# Fitting an antibody to an ArsR-type helix-turn-helix protein

This site posed a mixed chemical problem: exposed methionines, leucines and aromatic rings lay among arginines and acidic side chains, so a binder had to cover greasy surface without stranding buried charges. The target was an HTH ArsR-type domain-containing protein from Leptolinea, and the binder an antibody Fv. All structures and effects described here came from computation rather than experiment.

Target sequence: MQALADPTRLIILRLIRAMSMTNTDMAAYLGLARPTVSIHARILREAGLIRSWEEGRVTRHEIDPAAVHKLFRDLEKFLDLPSE

Starting design: VH: QVQLQESGPGLVKPSETLSLTCTVSGGSITNNKVTWGWIRQPPGKGLEWIGSIFVPGTTQYNPSLKSRVTISVDTSKNQFSLKMNSMTAADTAVYYCAREDFILDSPTRILIPTGFAYWGQGTLVTVSS VL: QSALTQPPSVSGAPGQRVAISCTGSSANIGFGNEVHWYQQLPRTAPKLLIYGNSNRPSGVPDRFSGSQSGTSASLVITGLQPEDEADYFCQSLDDNLRAHVFGTGTKVTVL

Modelled complex:
């Protein structure tokens, strides 16, 4: 829940989902410092929403679909929403 | 206005490498709010995404094709390219280059991918001995 | 098997309403994965018709509309015109395949 409460982290999650962008790419896209992007990525990783690995000189990310789907199902249950 | 145009051979022999180039005019290939992609369509069939590149950085490939596909960029010519190794008859298709935009809606701060709004005209590639 | 399934064809008379379904899964429709729709006239490139489930690009008539519910999406054409006779494809990102996926396609015939 907290991992998705930040608009910047939502955009970062979406960029990772769409293109597996690196921290450098996302920093350029968002106009942020690379350390700021790294902090957001760490929060997403610690929440289990993304996985990260080194590929050459860059850190790449990808979403964990099962974790994301579980989070949305838990939110539906918490808010007593119908699962249509 | 942005235009995309594919170029390359229309006939490739089995086991050889396809090489296609997409020339972009009316806009810069270094636009950091878009991705540049390759999509193919076998005659009379559906569409298959091959891969995309975010310039100057990250490539992403369809995992079903990743082992034999390379997408690259030549910024000095405003072009991006596709190489596909080990061509077979199943690879006969119209090949399109395309651009997908990512729009940040300022009032809501929601990032909206637009899908592929810009397409080249397509080039038929036939794989035949 | 295709990740996004569409009916092979639908038909209607001029002025009628037709709807095209796009059936997917939690990996590719919903949960932040939006559906785009394309129109493809014979021997031409696809044209973006709807993006982000329901947004119309500039120049697309308002008789085209899109929606998403659950793991399915729908394209509706009201006031069907002869020039709407074409193939229509949905498209989304599939989280499991890690790929953009296109629907199986629907031929719209205007009677």
């Amino acid at each position: 829940m907290q991992a998705l409460a930040d608009p910047t982290r939502l955009i970062i999650l979406r960029l990772i989902r769409a293109m597996s962008m690196t921290n450098t790419d996302m920093a350029a896209y968002l106009g942020l410092a690379r350390p700021t992007v790294s902090i957001h990525a760490r929060i997403l990783r610690e929440a289990g929403l993304i996985r990260s690995w080194e590929e050459g000189r860059v850190t790449r990310h990808e979403i964990d679909p099962a974790a994301v789907h579980k989070l949305f199902r838990d939110l539906e249950k918490f808010l007593d929403l119908p699962s249509e | 206005q942005v235009q995309l145009q594919e170029s390359g051979p229309g006939l490739v022999k089995p086991s050889e490498t396809l090489s296609l180039t997409c020339t972009v005019s009316g806009g810069s290939i270094t636009n950091n709010k878009v991705t540049w992609g390759w999509i193919r369509q076998p005659p009379g069939k559906g569409l298959e995404w091959i891969g995309s590149i975010f310039v100057p950085g990250t490539t992403q490939y369809n995992p079903s094709l990743k082992s034999r596909v390379t997408i690259s960029v030549d910024t000095s010519k405003n072009q991006f390219s596709l190489k596909m190794n080990s061509m077979t008859a199943a690879d006969t298709a119209v090949y399109y280059c395309a651009r997908e935009d990512f729009i940040l809606d300022s009032p809501t701060r929601i990032l909206i991918p637009t899908g592929f709004a810009y397409w080249g005209q397509g080039t038929l590639v036939t794989v035949s001995s | 098997q295709s990740a996004l399934t569409q009916p092979p064809s639908v038909s209607g008379a001029p002025g009628q309403r037709v709807a095209i379904s796009c059936t997917g899964s939690s990996a590719n429709i919903g949960f932040g994965n939006e559906v785009h729709w394309y129109q493809q006239l014979p021997r031409t490139a696809p044209k973006l018709l709807i993006y982000g489930n329901s947004n119309r690009p500039s120049g697309v008539p308002d008789r085209f509309s899109g929606s998403q519910s659950g793991t399915s999406a729908s394209l509706v054409i009201t006031g069907l015109q002869p020039e709407d006779e074409a193939d229509y494809f949905c498209q989304s990102l599939d989280d499991n395949l890690r790929a953009h996926v296109f629907g199986t396609g629907t031929k719209v015939t205007v009677l």

Numbering is sequential along each chain. Initially, the heavy chain covered the target's Leu15, Met19 and Tyr29, while the light chain formed salt bridges with its Arg14, Arg17 and Glu62. Each trial modified the parent, the best design up to that point.

## Trial 1: Valine in place of heavy-chain Ile29, isoleucine in place of heavy-chain Leu104

These mutations seemed to help predicted binding greatly and were carried forward. Position 29 made no steady target contact either way, and position 104 stayed against target Ile11. Heavy-chain Phe102 gained a backbone hydrogen bond to target Tyr29, suggesting a better-seated loop, though neither mutation could be credited alone.

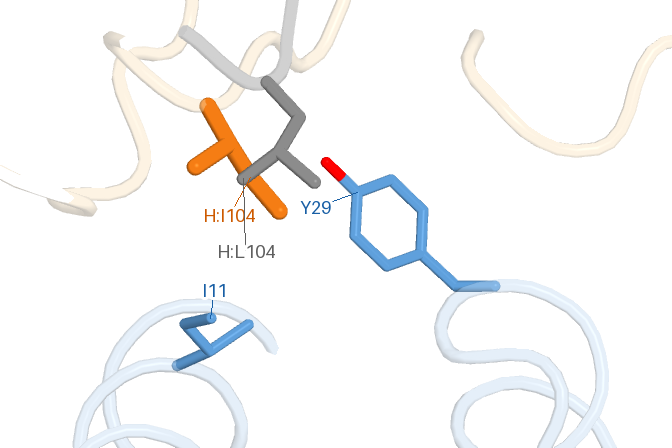
Isoleucine (orange) in place of heavy-chain Leu104 (gray), with target Ile11 and Tyr29 (blue). Dashes in these pictures mark polar contacts in a single prediction; the text follows the consensus of the predictions, so the two can differ.

## Trial 2: Glutamate in place of heavy-chain Thr59

The glutamate variant was predicted to bind more loosely than the parent and was dropped. Threonine's backbone had hydrogen-bonded to target Arg60, whereas glutamate only grazed that residue. Opposite charges evidently did not guarantee a salt bridge.

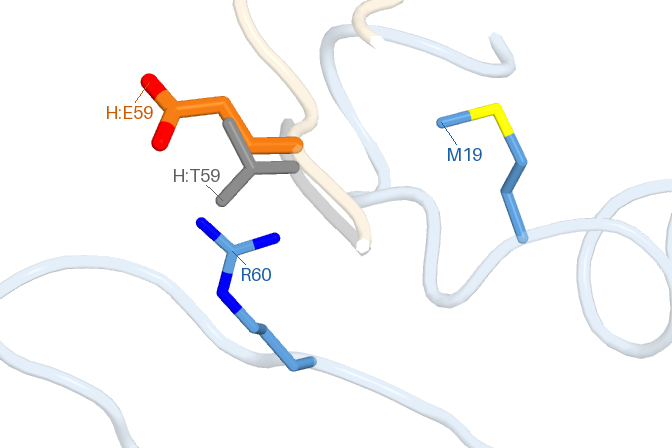
Glutamate in place of heavy-chain Thr59, with target Met19 and Arg60.

## Trial 3: Leucine in place of light-chain Gly30, arginine in place of light-chain Asp95

Introducing this pair sharply decreased predicted affinity, and the parent stood. The glycine had made no steady contact, but the aspartate had paired with target Arg17, hydrogen-bonded to His69 and touched Ile63 and Pro65. Charge repulsion was a plausible cause, although the variant could not be placed reliably on the target.

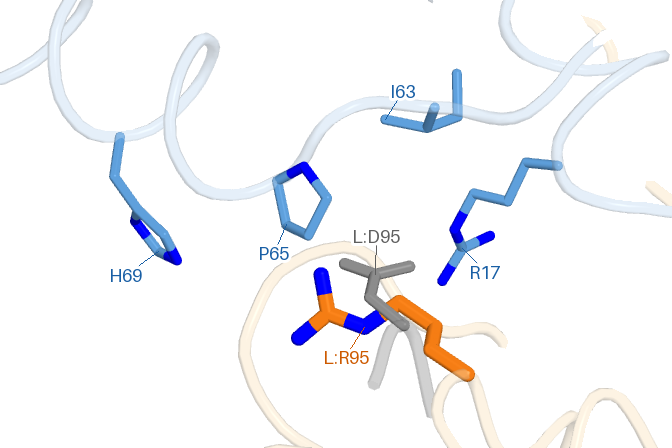
Arginine in place of light-chain Asp95, with target Arg17, Ile63, Pro65 and His69.

## Trial 4: Leucine in place of heavy-chain Ile103, glutamine in place of light-chain Asn33

Against the parent, this pair came out better in the calculation and was kept. Position 103 still only brushed target Tyr29. The longer glutamine lay against target Arg17, which asparagine had scarcely reached, and heavy-chain Phe102 picked up target Met21. Either gain could have contributed.

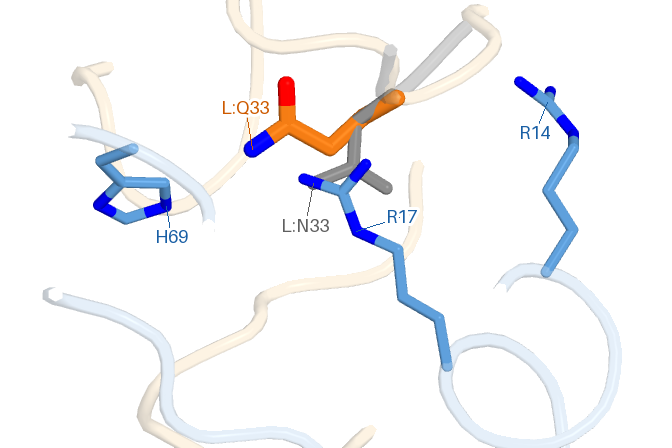
Glutamine in place of light-chain Asn33, with target Arg14, Arg17 and His69.

## Trial 5: Leucine in place of heavy-chain Ile53, proline in place of light-chain Arg98

This variant was expected to bind about as well as the parent, which was retained. Position 53 remained marginal beside target Met19. Proline gave up arginine's salt bridge to target Glu62 and hydrogen bond to the Ile63 backbone, suggesting that these bonds brought little net benefit.

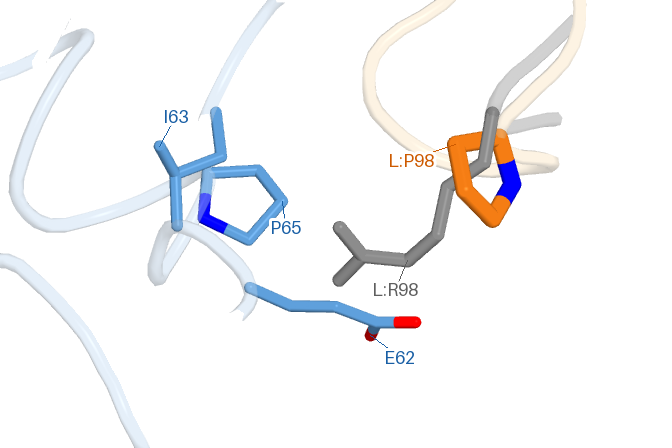
Proline in place of light-chain Arg98, with target Glu62, Ile63 and Pro65.

## Trial 6: Arginine in place of heavy-chain Ser52, glycine in place of light-chain Asn96

These mutations appeared to hurt modelled binding badly and were discarded. The serine had rested against target Met19, and the asparagine had skimmed target Pro65. Arginine might have crowded the methionine, or glycine loosened its loop, but no dependable complex emerged to settle the matter.

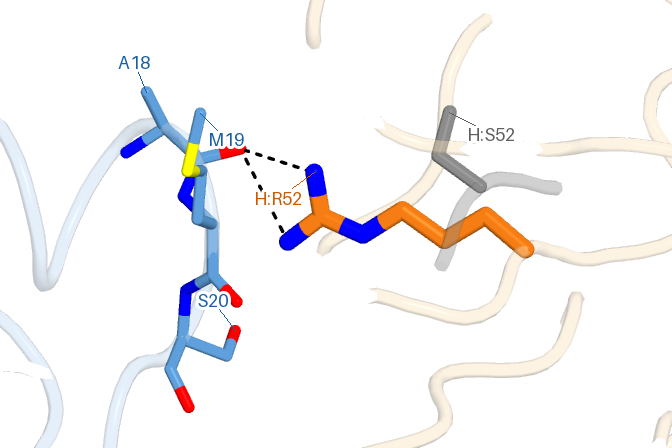
Arginine in place of heavy-chain Ser52, with target Ala18, Met19 and Ser20.

## Trial 7: Isoleucine in place of heavy-chain Pro113

The isoleucine variant was predicted to bind more tightly and became the parent. Proline had brushed target Arg14; isoleucine brushed both Arg14 and Ala18. Meanwhile heavy-chain Ile104 lost its packing against target Ile11, and light-chain Leu93 against target Ala18. The contacts did not explain the improvement.

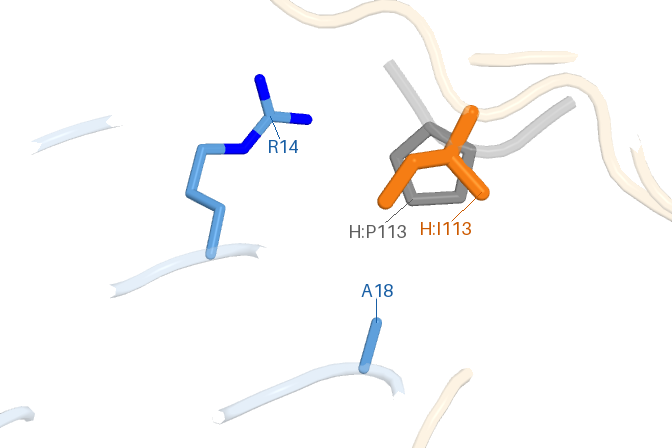
Isoleucine in place of heavy-chain Pro113, with target Arg14 and Ala18.

## Trial 8: Arginine in place of heavy-chain Gly57, tyrosine in place of light-chain Phe31

Introducing these mutations left predicted affinity essentially unchanged, and neither was kept. The arginine made only glancing contacts. Tyrosine preserved phenylalanine's packing against target His69, Phe72 and Arg73 and its backbone hydrogen bond to Arg17, so either ring seemed to fit.

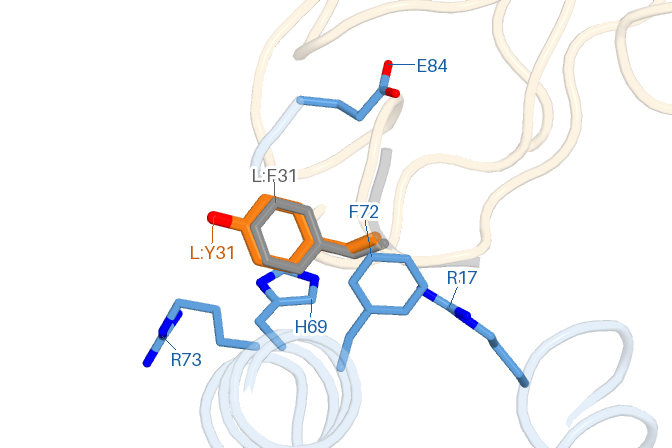
Tyrosine in place of light-chain Phe31, with target Arg17, His69, Phe72 and Arg73.

## Trial 9: Valine in place of both heavy-chain Ile104 and light-chain Arg98

Compared with the parent, the pair was computed to be roughly equivalent and was set aside. Heavy-chain Val104 kept target Tyr29 and added Ile11. Light-chain Val98 lost the bonds to target Glu62 and Ile63, though new heavy-chain hydrogen bonds to target Asp25 and Arg60 may have compensated.

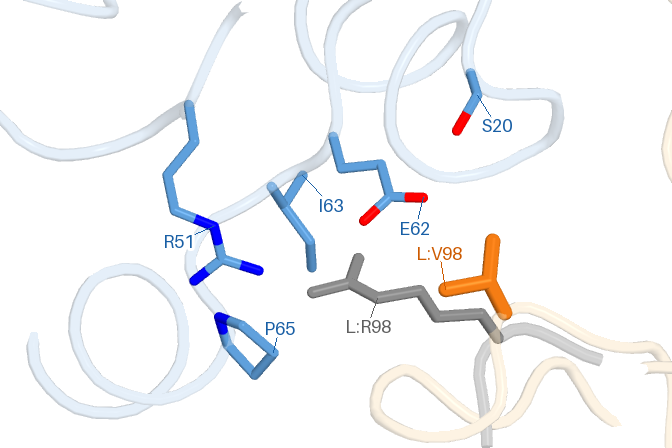
Valine in place of light-chain Arg98, with target Ser20, Arg51, Glu62 and Ile63.

## Trial 10: Phenylalanine in place of light-chain Gly32, asparagine in place of light-chain Gln33

This variant was expected to bind more weakly, so the parent remained. Phenylalanine reached target Leu10, Arg14, Arg17 and Phe72, where glycine had made little contact, and asparagine traded glutamine's packing for a hydrogen bond to Arg17. However, light-chain Phe31 and Asp95 lost their respective hydrogen bonds to target Arg17 and His69. The new contacts may have displaced more useful ones.

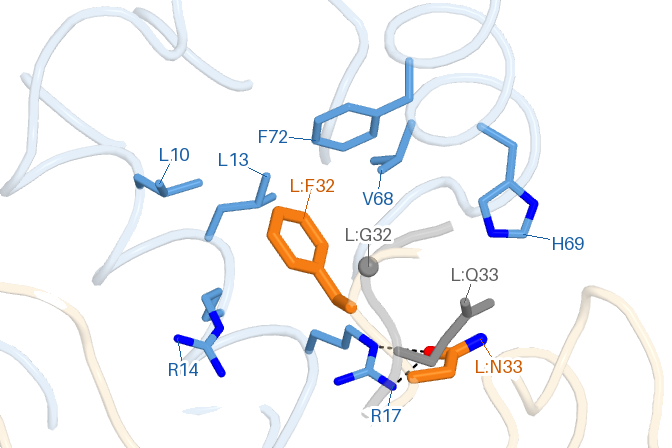
Phenylalanine and asparagine in place of light-chain Gly32 and Gln33, with target Leu10, Arg14, Arg17 and Phe72.

## Trial 11: Asparagine in place of heavy-chain Thr58

The asparagine variant was predicted to be on par with the parent and was not adopted. It kept threonine's hydrogen bond to target Asp25 and added others to Arg60 and the Met19 backbone. Perhaps these only repaid the cost of stripping water from the amide.

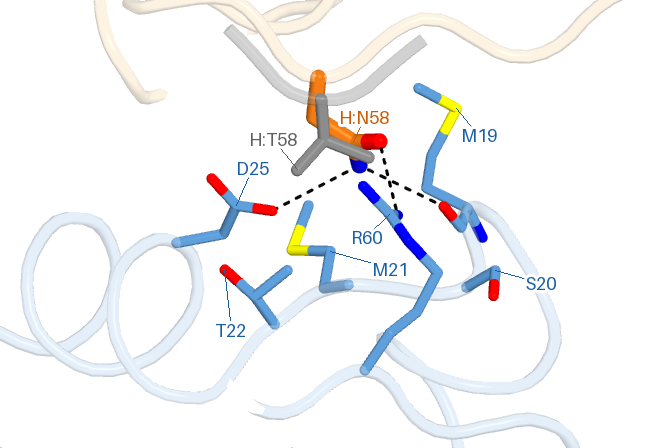
Asparagine in place of heavy-chain Thr58, with target Met19, Asp25 and Arg60.

## Trial 12: Valine in place of heavy-chain Gln60, methionine in place of heavy-chain Ile104

Introducing this pair left computed affinity about the same, and the parent stood. Valine lay against target Met19, as glutamine had. Methionine extended the contact from target Tyr29 to Ile11 and Leu30, without evident benefit from the extra nonpolar coverage.

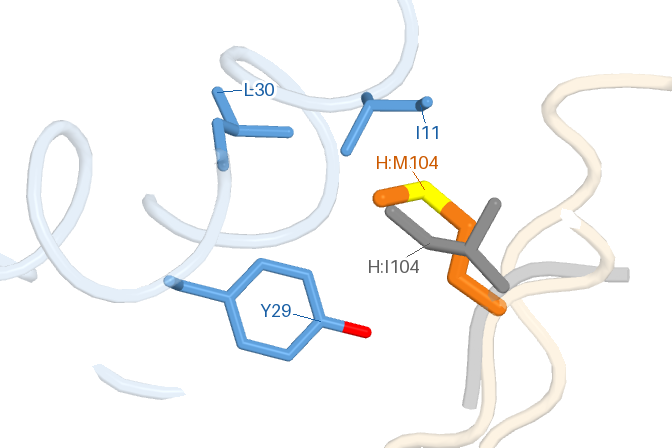
Methionine in place of heavy-chain Ile104, with target Ile11, Tyr29 and Leu30.

## Trial 13: Aspartate in place of light-chain Gln33, lysine in place of light-chain Arg98

Against the parent, these mutations fared far worse in the model and were dropped. Aspartate formed a salt bridge with target Arg17, and lysine kept the one to Glu62 while losing the Ile63 bond. Light-chain Ser26 and Phe31 lost their backbone hydrogen bonds, and the latter left target Phe72. Since position 98 had tolerated larger changes, a loop disturbed by the aspartate seemed the likelier cause.

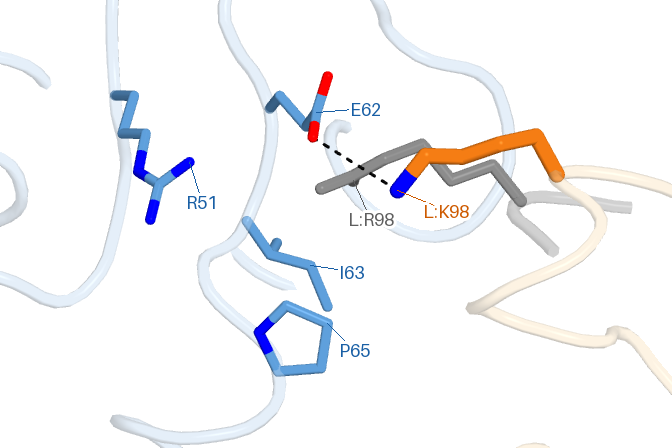
Lysine in place of light-chain Arg98, with target Arg51, Glu62, Ile63 and Pro65.

## Trial 14: Tyrosine in place of heavy-chain Leu111, asparagine in place of light-chain Arg98

This pair seemed to hurt predicted binding and was not kept. Leucine had nestled among target Ile11, Arg14 and Leu15, with a backbone hydrogen bond to Arg14; tyrosine merely grazed Ile11. Asparagine barely reached target Glu62, but similar losses had been tolerated, pointing tentatively to a poor fit for the ring.

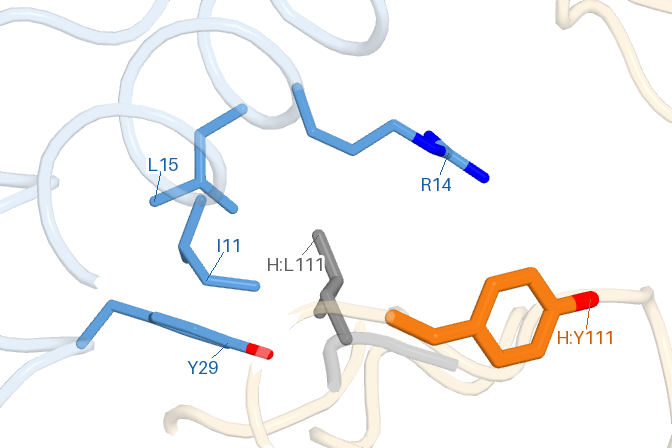
Tyrosine in place of heavy-chain Leu111, with target Ile11, Arg14, Leu15 and Tyr29.

## Trial 15: Leucine in place of both light-chain Ala27 and light-chain Asp95

This variant was expected to bind far more weakly than the parent and was discarded. Position 27 stayed peripheral. Light-chain Leu95 touched target Arg17 and Pro65 but could supply neither aspartate's salt bridge nor its hydrogen bond. Light-chain Glu34 picked up target Arg17, yet light-chain Ser26 and Phe31 again lost their backbone bonds. The missing carboxylate was a likely contributor, though never tested alone.

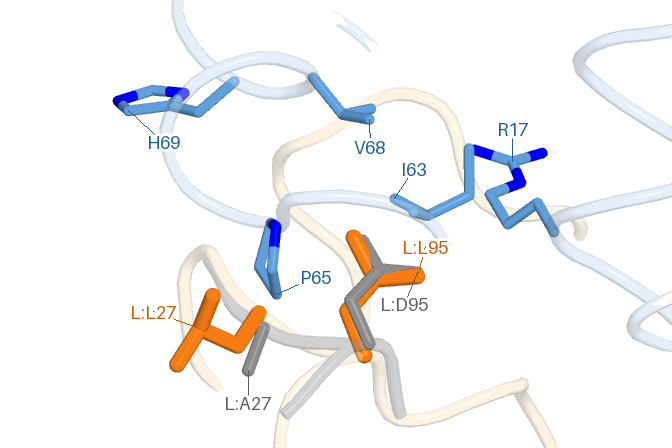
Leucines in place of light-chain Asp95 and Ala27, with target Arg17, Ile63, Pro65 and His69.

## The resulting design and what the target wanted

The best design came from trial 7 and was predicted to bind far better than the start. It carried heavy-chain Val29, Leu103, Ile104 and Ile113, with light-chain Gln33.

Final design: VH: QVQLQESGPGLVKPSETLSLTCTVSGGSVTNNKVTWGWIRQPPGKGLEWIGSIFVPGTTQYNPSLKSRVTISVDTSKNQFSLKMNSMTAADTAVYYCAREDFLIDSPTRILIITGFAYWGQGTLVTVSS VL: QSALTQPPSVSGAPGQRVAISCTGSSANIGFGQEVHWYQQLPRTAPKLLIYGNSNRPSGVPDRFSGSQSGTSASLVITGLQPEDEADYFCQSLDDNLRAHVFGTGTKVTVL

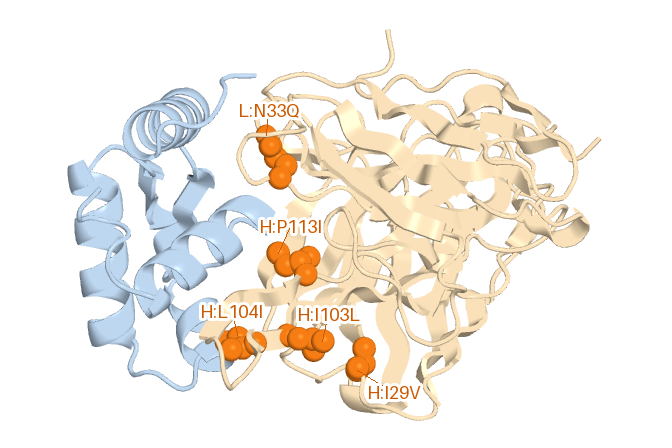
The final complex, with the target pale blue, the binder pale orange and mutated side chains as orange spheres.

Around target Arg17 and His69, the predictions favored an acid at light-chain 95, an aromatic ring at 31, and glycine followed by neutral glutamine at 32 and 33. On the target's nonpolar face, they favored leucine at heavy-chain 111 and, less certainly, a small residue at 52. Isoleucine beat proline at heavy-chain 113, while 104 accepted several nonpolar side chains. Heavy-chain Phe54 and Phe102 and light-chain Glu34 also carried the interface but were never varied; light-chain Arg98 appeared replaceable.

The predictions disfavored variants that removed the acid facing target Arg17, enlarged closely seated side chains, or sacrificed backbone hydrogen bonds. Modest, uncharged substitutions supplied all the gains, and extra contacts alone were no assurance of tighter predicted binding.